# Minibinder mutations against a Comamonadaceae guanylate cyclase

The target was a guanylate cyclase from Comamonadaceae, possibly a single domain of the enzyme. All structures and binding effects described here were computed, and none was measured.

Target sequence: MTLSMTPPQFHALLQADGLYPAMEALNRGVPHRYTGVFQVIESQLINVFLYDKQHEIRPEALAVVALDNSFCQFVLRDGSLLVDNSMHDDRLLSSSFRGVVVAYHGVPVTNPRGGLYGTLCHFDFIELSLAQPQFELLQAAGGLLYPYLPHLDGRVYSAPQVARAAAG

Starting 66-residue binder: MLEKLLSKMSFKEYEIYQEYSSQFYQDYYEENGGSTISEEEFIEKFLEFLREHNPEFAEVFEELLK

The predicted pose of the binder on its target:
């Protein structure tokens, strides 16, 4: 059944069955091929989770993406990025992914203390829209994933205050 | 090392990796208050975790480390 899963239902599934079944269920509710999580580390995005409806090997180009070439930079800047077709969005003109990643619907992933971990997104190589209930579900999910994601050393983005102080 | 190891996985191995590593991180976060872990320590502890929870994949993971 792929009718709307609610945020409480998603949370319960995540707690009961873990990240992968929950993310599969999240993706099953939308037409997008991919649902992924990217960690922000300094000036890069590291793909830390990817669900692919087609169950194929992850494209190498998705493993590590420069922040200033990514669509995710606008999620971080604006609190979300909802793009049905990247060829129609002027914010994306300088990205090499424009026209390759066509549909992109993304929200922040935050830790429980409100700090930024990265982004959660549905995306595809074809034009797609995202219904408001599924956007709201994605936003809610973005606040819940942190405990299930990698916490590896390796130039983890610092709290903004620490980064700004180091600029002196 | 970790990224290189992941690039050697088949898609099925990668899916299993994603399933078990996410459970490992959940456990680690609860025990350590969300502290980061080094790649070296992750590999060591994750292999121990796999030996307990999915011994067949533990053997796969150990072989990929070689």
């Amino acid at each position: 059944m792929t009718l709307s899963m609610t945020p409480p239902q998603f949370h319960a599934l995540l707690q009961a069955d873990g990240l992968y079944p929950a993310m599969e269920a999240l993706n099953r509710g939308v037409p997008h091929r991919y649902t992924g999580v990217f960690q922000v580390i300094e000036s890069q995005l590291i793909n830390v989770f990817l669900y692919d409806k087609q169950h194929e090997i992850r494209p190498e180009a998705l493993a590590v993406v420069a922040l200033d070439n990514s669509f995710c930079q606008f999620v971080l800047r604006d609190g979300s990025l909802l793009v049905d077709n990247s060829m129609h969005d002027d914010r994306l003109l300088s990205s090499s992914f424009r026209g390759v990643v066509v549909a992109y619907h993304g929200v922040p992933v935050t830790n429980p203390r409100g700090g930024l971990y990265g982004t959660l997104c549905h995306f595809d190589f074809i034009e797609l829209s995202l219904a408001q209930p599924q956007f709201e579900l994605l936003q809610a999910a973005g606040g819940l994933l942190y405990p299930y994601l990698p916490h590896l050393d390796g130039r983890v983005y610092s709290a903004p205050q620490v980064a700004r102080a180091a600029a002196g | 090392m970790l990224e290189k190891l992941l690039s050697k996985m088949s898609f099925k191995e990668y899916e299993i990796y994603q399933e078990y590593s996410s459970q490992f991180y959940q456990d680690y976060y609860e025990e350590n208050g969300g502290s980061t872990i080094s790649e070296e320590e992750f590999i060591e502890k994750f292999l121990e975790f796999l030996r307990e929870h999915n011994p067949e994949f533990a053997e796969v993971f150990e072989e990929l480390l070689k």

The site ran from the target's Leu19 and Tyr20, across a strand and loop spanning Phe49 to Arg58, to the segment from Tyr146 to Asp153. The binder laid its second helix along this surface, and the following loop paired with the target backbone. Each step mutated the best design so far, called the incumbent, and was compared with it. All mutations were in the binder.

## 1. Glu39Thr

Glu39, in the third helix, had no steady target contact. The variant ranked worse and had no reliable pose, which the contacts did not explain.

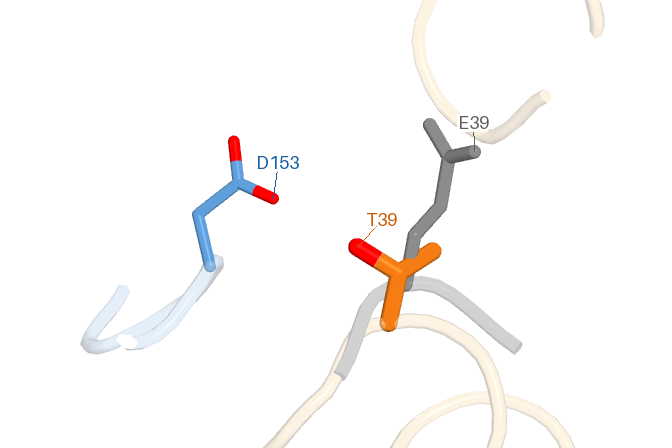
Glu39Thr near target Asp153, with the old side chain gray, the new one orange and target residues blue. The close-ups each come from a single predicted structure, whose polar contacts are dashed; the text follows the consensus of the predictions, so the two can differ.

## 2. Tyr29Val/Glu39Thr

The same threonine was combined with a mutation of Tyr29, which rested against target Tyr146, Pro147 and His151. The pair was strongly disfavored by the calculation, and its placement was uncertain. Valine probably could not span the ring's contacts, although Glu39Thr was already unfavorable alone.

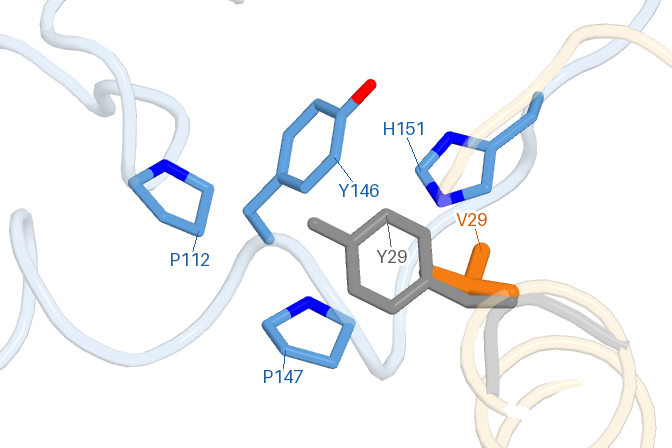
Tyr29Val, overlaid on the earlier pose, with target Tyr146, Pro147 and His151.

## 3. Tyr25Met

Tyr25, in the second helix, lay against target Leu149 and Pro150. Methionine gave a far poorer predicted binder with no dependable pose. A flexible chain may have been a weak substitute for a flat ring against proline.

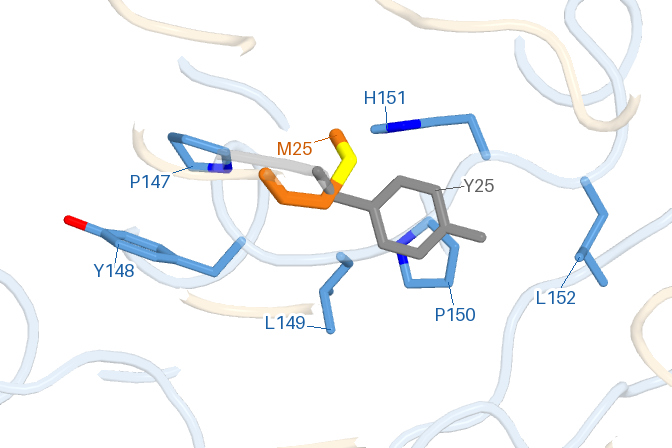
Tyr25Met with target residues Pro147 to Leu152.

## 4. Ser22Asp

Ser22 sat against target Leu19 and Tyr148. The mutant ranked far worse and could not be docked with confidence. Burying a carboxylate against these largely nonpolar side chains was probably costly.

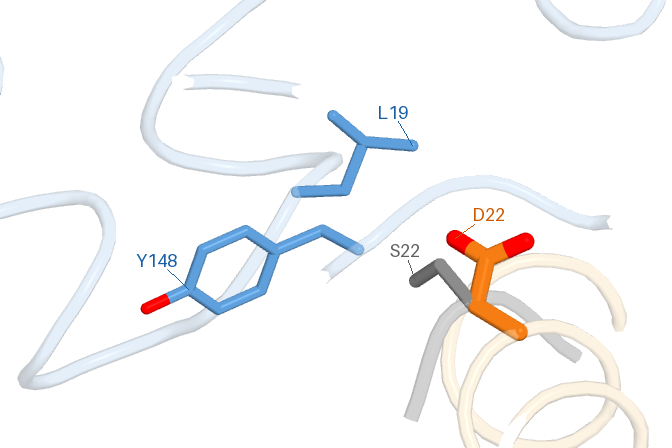
Ser22Asp with target Leu19 and Tyr148.

## 5. Tyr29Arg/Ile37Ala

Tyr29 covered target Tyr146, Pro147 and His151, while loop residue Ile37 touched Leu152 and formed backbone hydrogen bonds with His151 and Asp153. Replacing both was expected to hurt badly, and no clear pose emerged. Either loss of hydrophobic packing could have been responsible.

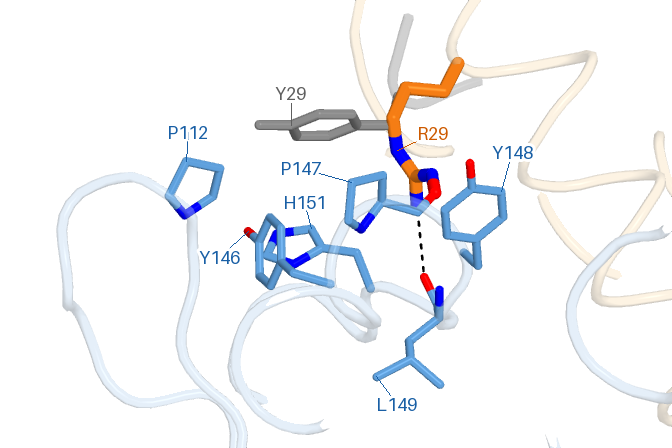
Tyr29Arg with target Tyr146, Pro147 and His151.

## 6. Glu19Asp/Ile37Lys

Glu19 only grazed target Tyr20, whereas Ile37 held the loop against Leu152. This variant ranked far worse, without a trustworthy pose. Lysine may have suited the leucine poorly, but its effect was not isolated.

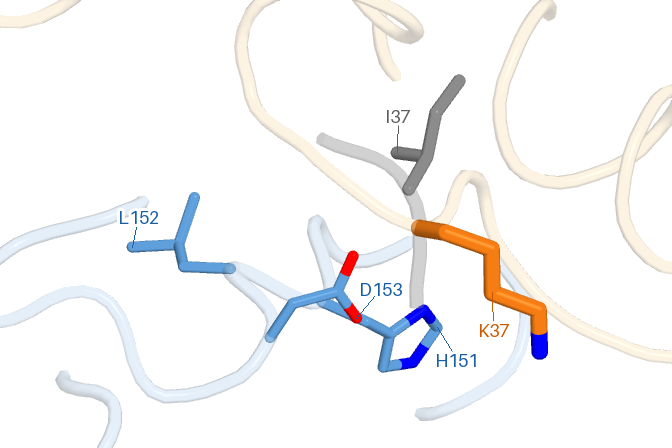
Ile37Lys with target His151, Leu152 and Asp153.

## 7. Thr36Arg/Ile37His

Both original residues lay along target His151 to Asp153, with Thr36 hydrogen-bonded to Asp153. The calculation disfavored the pair and left the pose unresolved. Removing two β-branched residues may have loosened the loop's strand-like pairing.

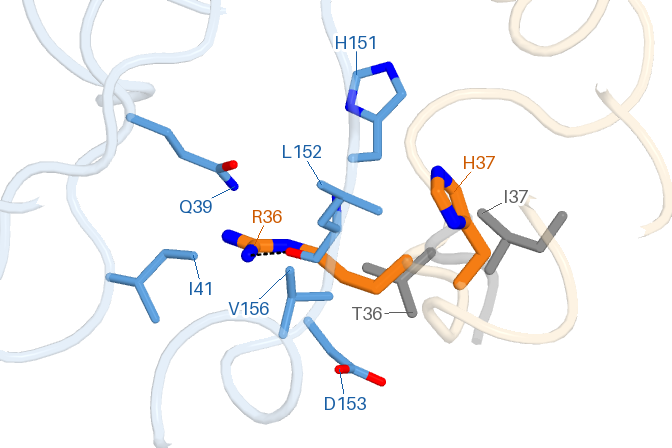
Thr36Arg/Ile37His with target His151, Leu152 and Asp153.

## 8. Tyr28Glu

Tyr28, in the second helix, made no lasting contact with the target. The mutant was a far better predicted binder and became the incumbent.

Glu28 made no steady contact either, but the pose shifted. Binder Glu3 traded its salt bridge with target Arg58 for a backbone hydrogen bond and reached Ala63, while Leu6 met Arg58. Hydrogen bonds from binder Glu15 to His55 and from Gln18 to Leu50 disappeared. The benefit was presumably indirect, since these changes did not readily explain its size.

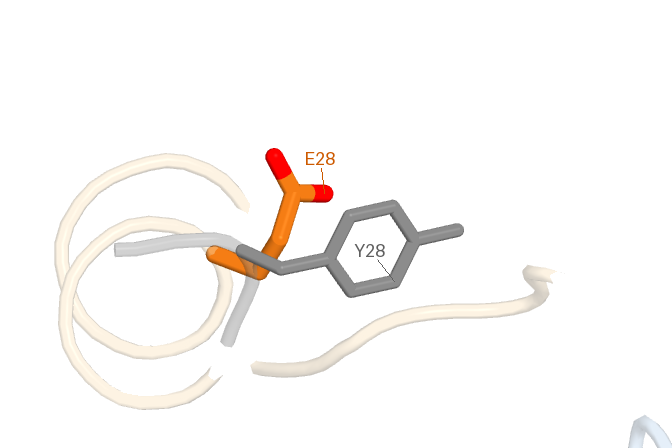
Tyr28Glu, with no target residue close enough to be drawn.

## 9. Gln26Lys/Gly34Asp

Gln26 touched target Tyr148 and shared a backbone hydrogen bond with Pro147; Gly34, in the loop, had no steady partner. The modelled interface improved, and both mutations were carried forward.

Lys26 kept those contacts and added packing against Pro147. Asp34 formed a salt bridge with target Arg113 and both touched and hydrogen-bonded to Tyr146. The pose shifted again, restoring the Glu3 salt bridge and the Gln18 hydrogen bond. The new charge pair was a plausible contributor, though the mutations were not separated here.

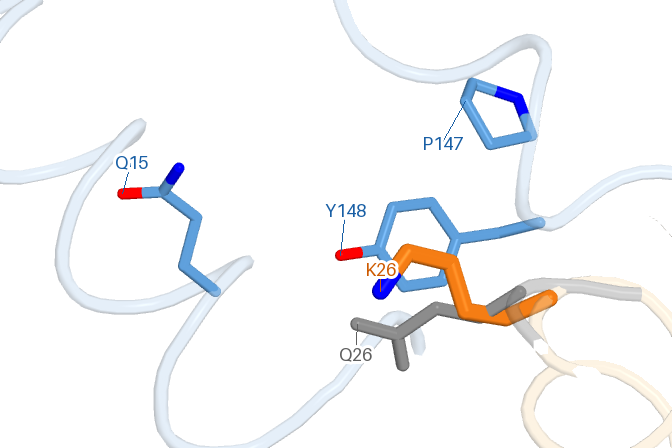
Gln26Lys with target Pro147 and Tyr148.

## 10. Leu2Ile

Leu2, in the first helix, brushed target Leu152. The ranking was essentially unchanged, so the incumbent stayed. Ile2 had no steady contact, suggesting that this marginal interaction mattered little.

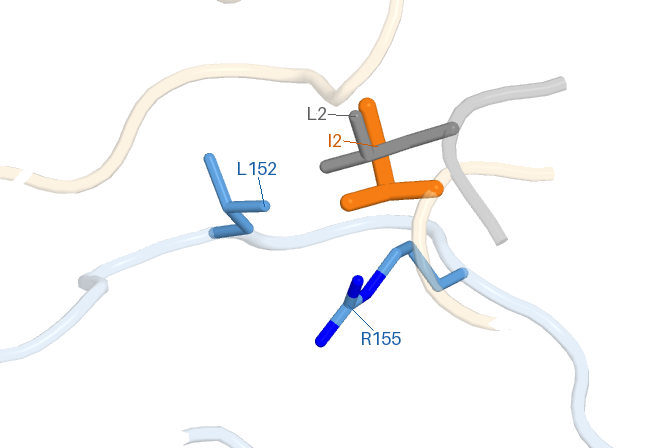
Leu2Ile with target Leu152 and Arg155.

## 11. Tyr25Ile

In the incumbent, Tyr25 covered target Tyr148, Leu149 and Pro150. Isoleucine ranked worse. It reached the same residues, but binder Lys26 lost its backbone bond to Pro147 and Ile37 lost contact with Leu152. The ring may have helped seat the neighboring parts of the binder.

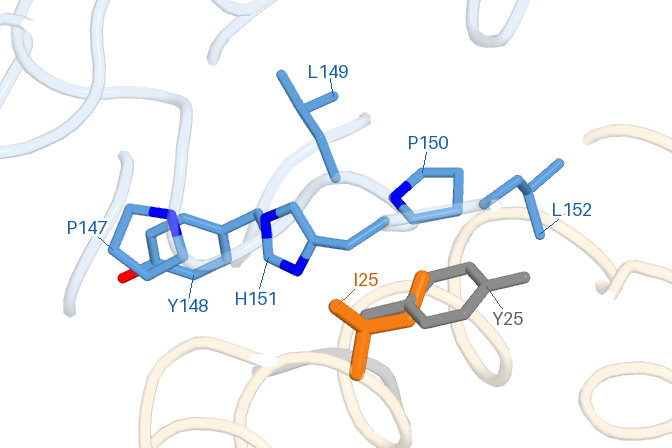
Tyr25Ile with target residues Pro147 to Leu152.

## 12. Tyr25Met

Methionine was retried in place of the ring lying over target Tyr148 to Pro150. The modelled interface deteriorated sharply. Met25 retained these partners, but packing between Lys26 and target Pro147, and between Ile37 and target Leu152, was lost. Hydrophobicity alone appeared insufficient.

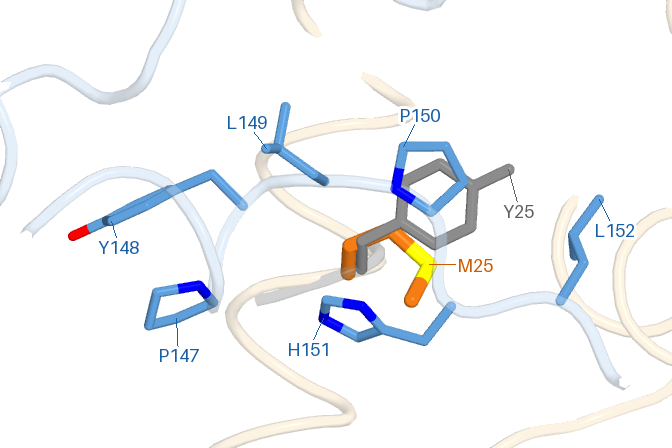
Tyr25Met with target Tyr148, Leu149 and Pro150.

## 13. Glu39Gln

Glu39 now lay just within reach of target Asp153. The amide ranked about the same and was not retained. Gln39 had no steady contact, and the charge here seemed unimportant.

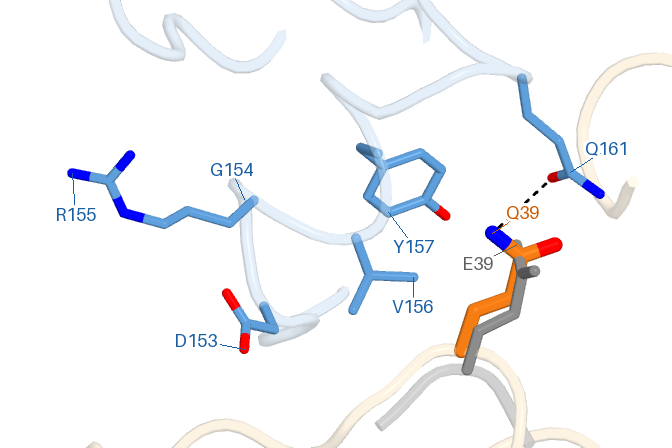
Glu39Gln with target Asp153 and the residues following it.

## 14. Glu15Asp/Glu39Asp

Glu15, in the second helix, touched target Tyr20 and hydrogen-bonded to it and His55; Glu39 skimmed Asp153. Shortening both was expected to hurt.

Asp15 kept only Tyr20, and Asp39 grazed Leu152. Binder Ile37 also lost its packing against Leu152 and its backbone bond to Asp153. Weaker loop pairing may have mattered, but neither mutation could be singled out.

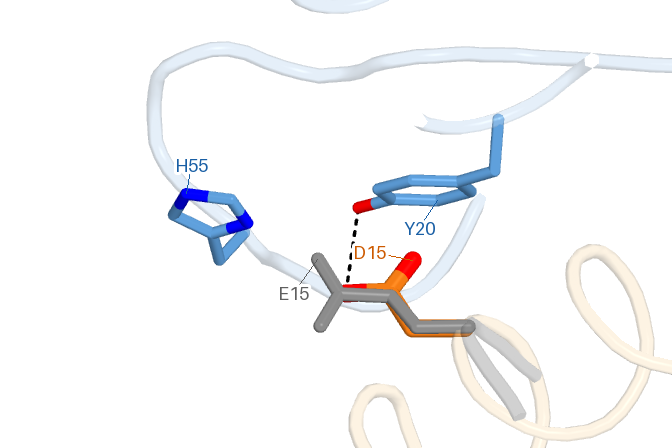
Glu15Asp with target Tyr20 and His55.

## 15. Met9Asn/Asp34Asn

Loop residue Met9 made slight contact with target Ile57, while Asp34 engaged Arg113 and Tyr146. The result was a much poorer predicted binder.

Asn9 still brushed Ile57. Asn34 stayed against Tyr146 but lost both the hydrogen bond and the salt bridge. Neutralizing the aspartate was the likelier cause, although Met9Asn could also have disturbed the binder's fold.

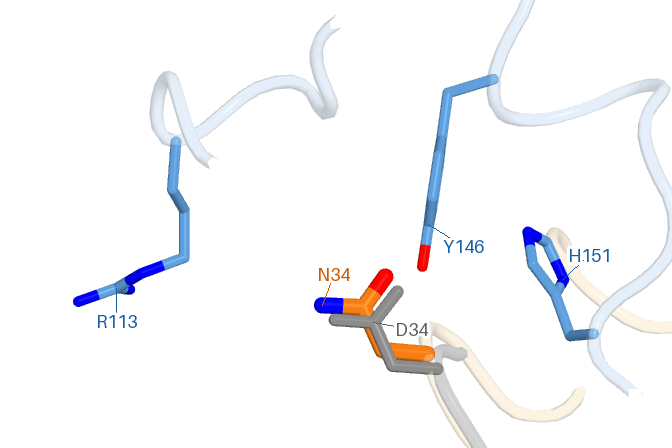
Asp34Asn with target Arg113, Tyr146 and His151.

## 16. Glu15Lys/Gln18Leu

Glu15 hydrogen-bonded to target Tyr20 and His55, while Gln18 touched Phe49 and bonded to the Leu50 backbone. The calculation favored the double mutant, which became the incumbent.

Those hydrogen bonds were gone, but Lys15 lay against Tyr20 and Leu18 contacted both Tyr20 and Phe49. Binder Tyr14 now touched Leu50 and bonded to its backbone, and Glu19 settled against Tyr20. Nonpolar contact probably suited this aromatic patch, though the credit belonged to the pair.

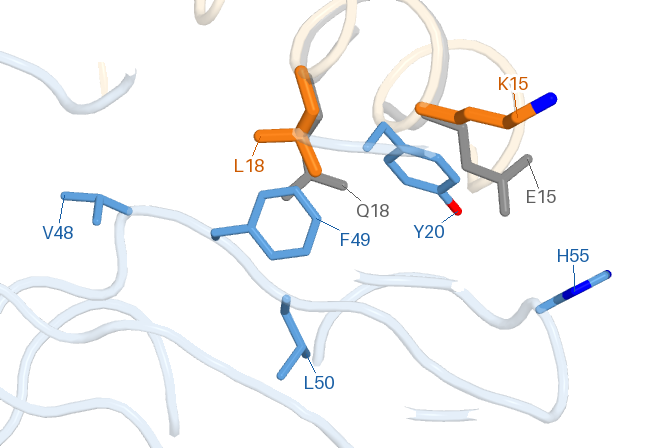
Glu15Lys/Gln18Leu with target Tyr20, Phe49, Leu50 and His55.

## 17. Tyr25Met

Tyr25 by now reached target Leu152 as well as Tyr148, Leu149 and Pro150. Methionine ranked worse in this background. It kept only Leu149 and Pro150, and binder Thr36 lost its packing against Leu152, consistent with a need for the broader ring.

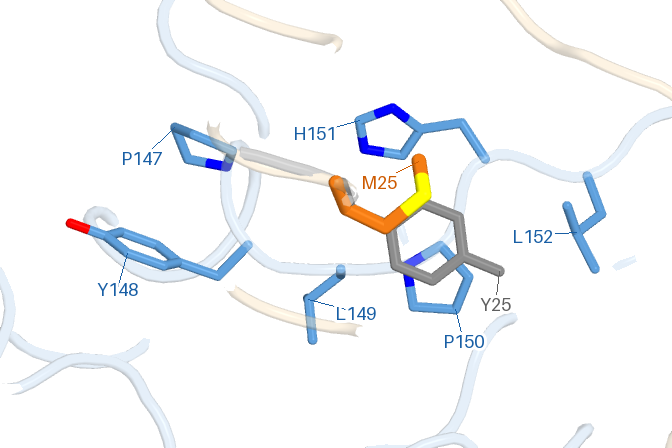
Tyr25Met with target Tyr148, Leu149, Pro150 and Leu152.

## 18. Lys15Phe

Lys15 rested against target Tyr20. Phenylalanine was heavily disfavored, and no convincing pose was found. A rigid, bulky ring may not have fitted where flexible glutamate and lysine had.

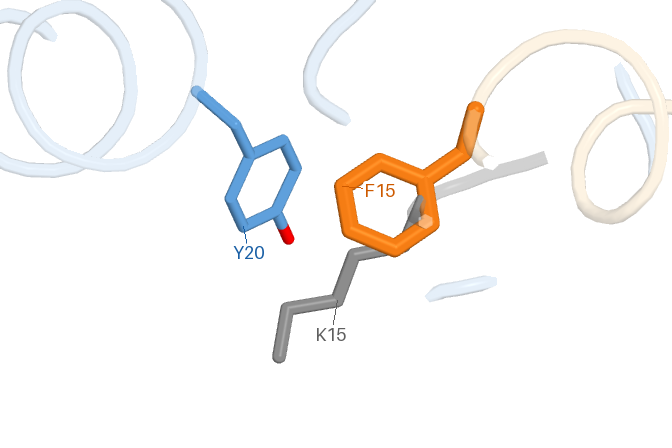
Lys15Phe with target Tyr20.

## 19. Phe11Tyr/Tyr25Met

Phe11, early in the second helix, contacted target His55 and Glu56, and Tyr25 covered Tyr148 to Pro150 and Leu152. The combination was a poorer predicted binder.

Tyr11 added hydrogen bonds to target Tyr20 and the Asp52 backbone, while Met25 exchanged Leu152 for His151. Since Tyr25Met alone was unfavorable, it could account for the decline, leaving the value of Tyr11 unsettled.

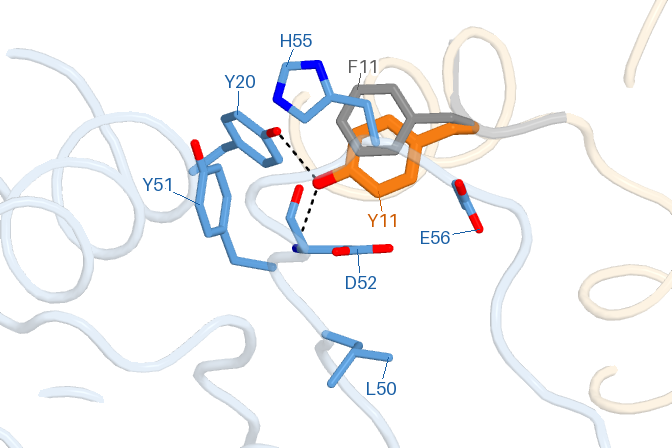
Phe11Tyr with target Tyr20, Asp52, His55 and Glu56.

## What the target wants from a binder

The best design came from step 16 and carried Glu15Lys/Gln18Leu/Gln26Lys/Tyr28Glu/Gly34Asp. It ranked far better than the start, with a confidently predicted interface.

Final sequence: MLEKLLSKMSFKEYKIYLEYSSQFYKDEYEENGDSTISEEEFIEKFLEFLREHNPEFAEVFEELLK

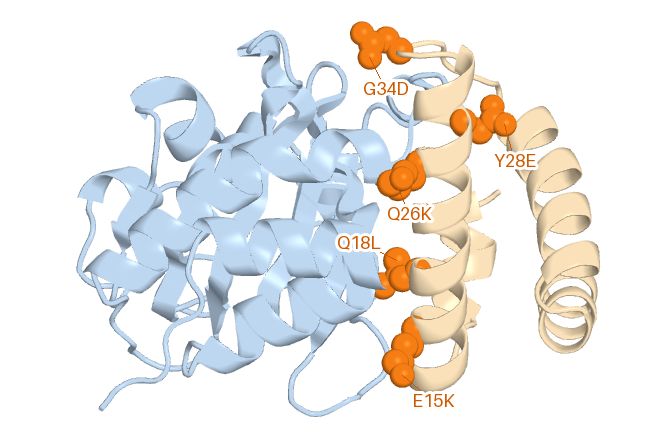
The final complex, with the target pale blue, the binder pale orange and side chains differing from the start as orange spheres.

The predictions favored a helix presenting mostly nonpolar surfaces. The clearest preference was for tyrosine at binder position 25, over target Tyr148 to Leu152. Small, neutral Ser22 suited target Leu19 and Tyr148, and Lys15 with Leu18 suited Tyr20 and Phe49. Away from the interface, glutamate was strongly preferred to tyrosine at position 28.

Evidence from paired mutations supported Asp34 opposite target Arg113, alongside Lys26, as well as Tyr29 against Tyr146 and Pro147, and Thr36 and Ile37 along His151 to Asp153. Binder Glu3 paired with target Arg58, and Phe11, Tyr14 and Phe42 added packing, though none was varied alone.

The calculations argued against methionine or isoleucine at position 25, aspartate at 22, phenylalanine at 15 and threonine at 39. With less certainty, they also disfavored replacing Tyr29 or Ile37, or removing the charge of Asp34.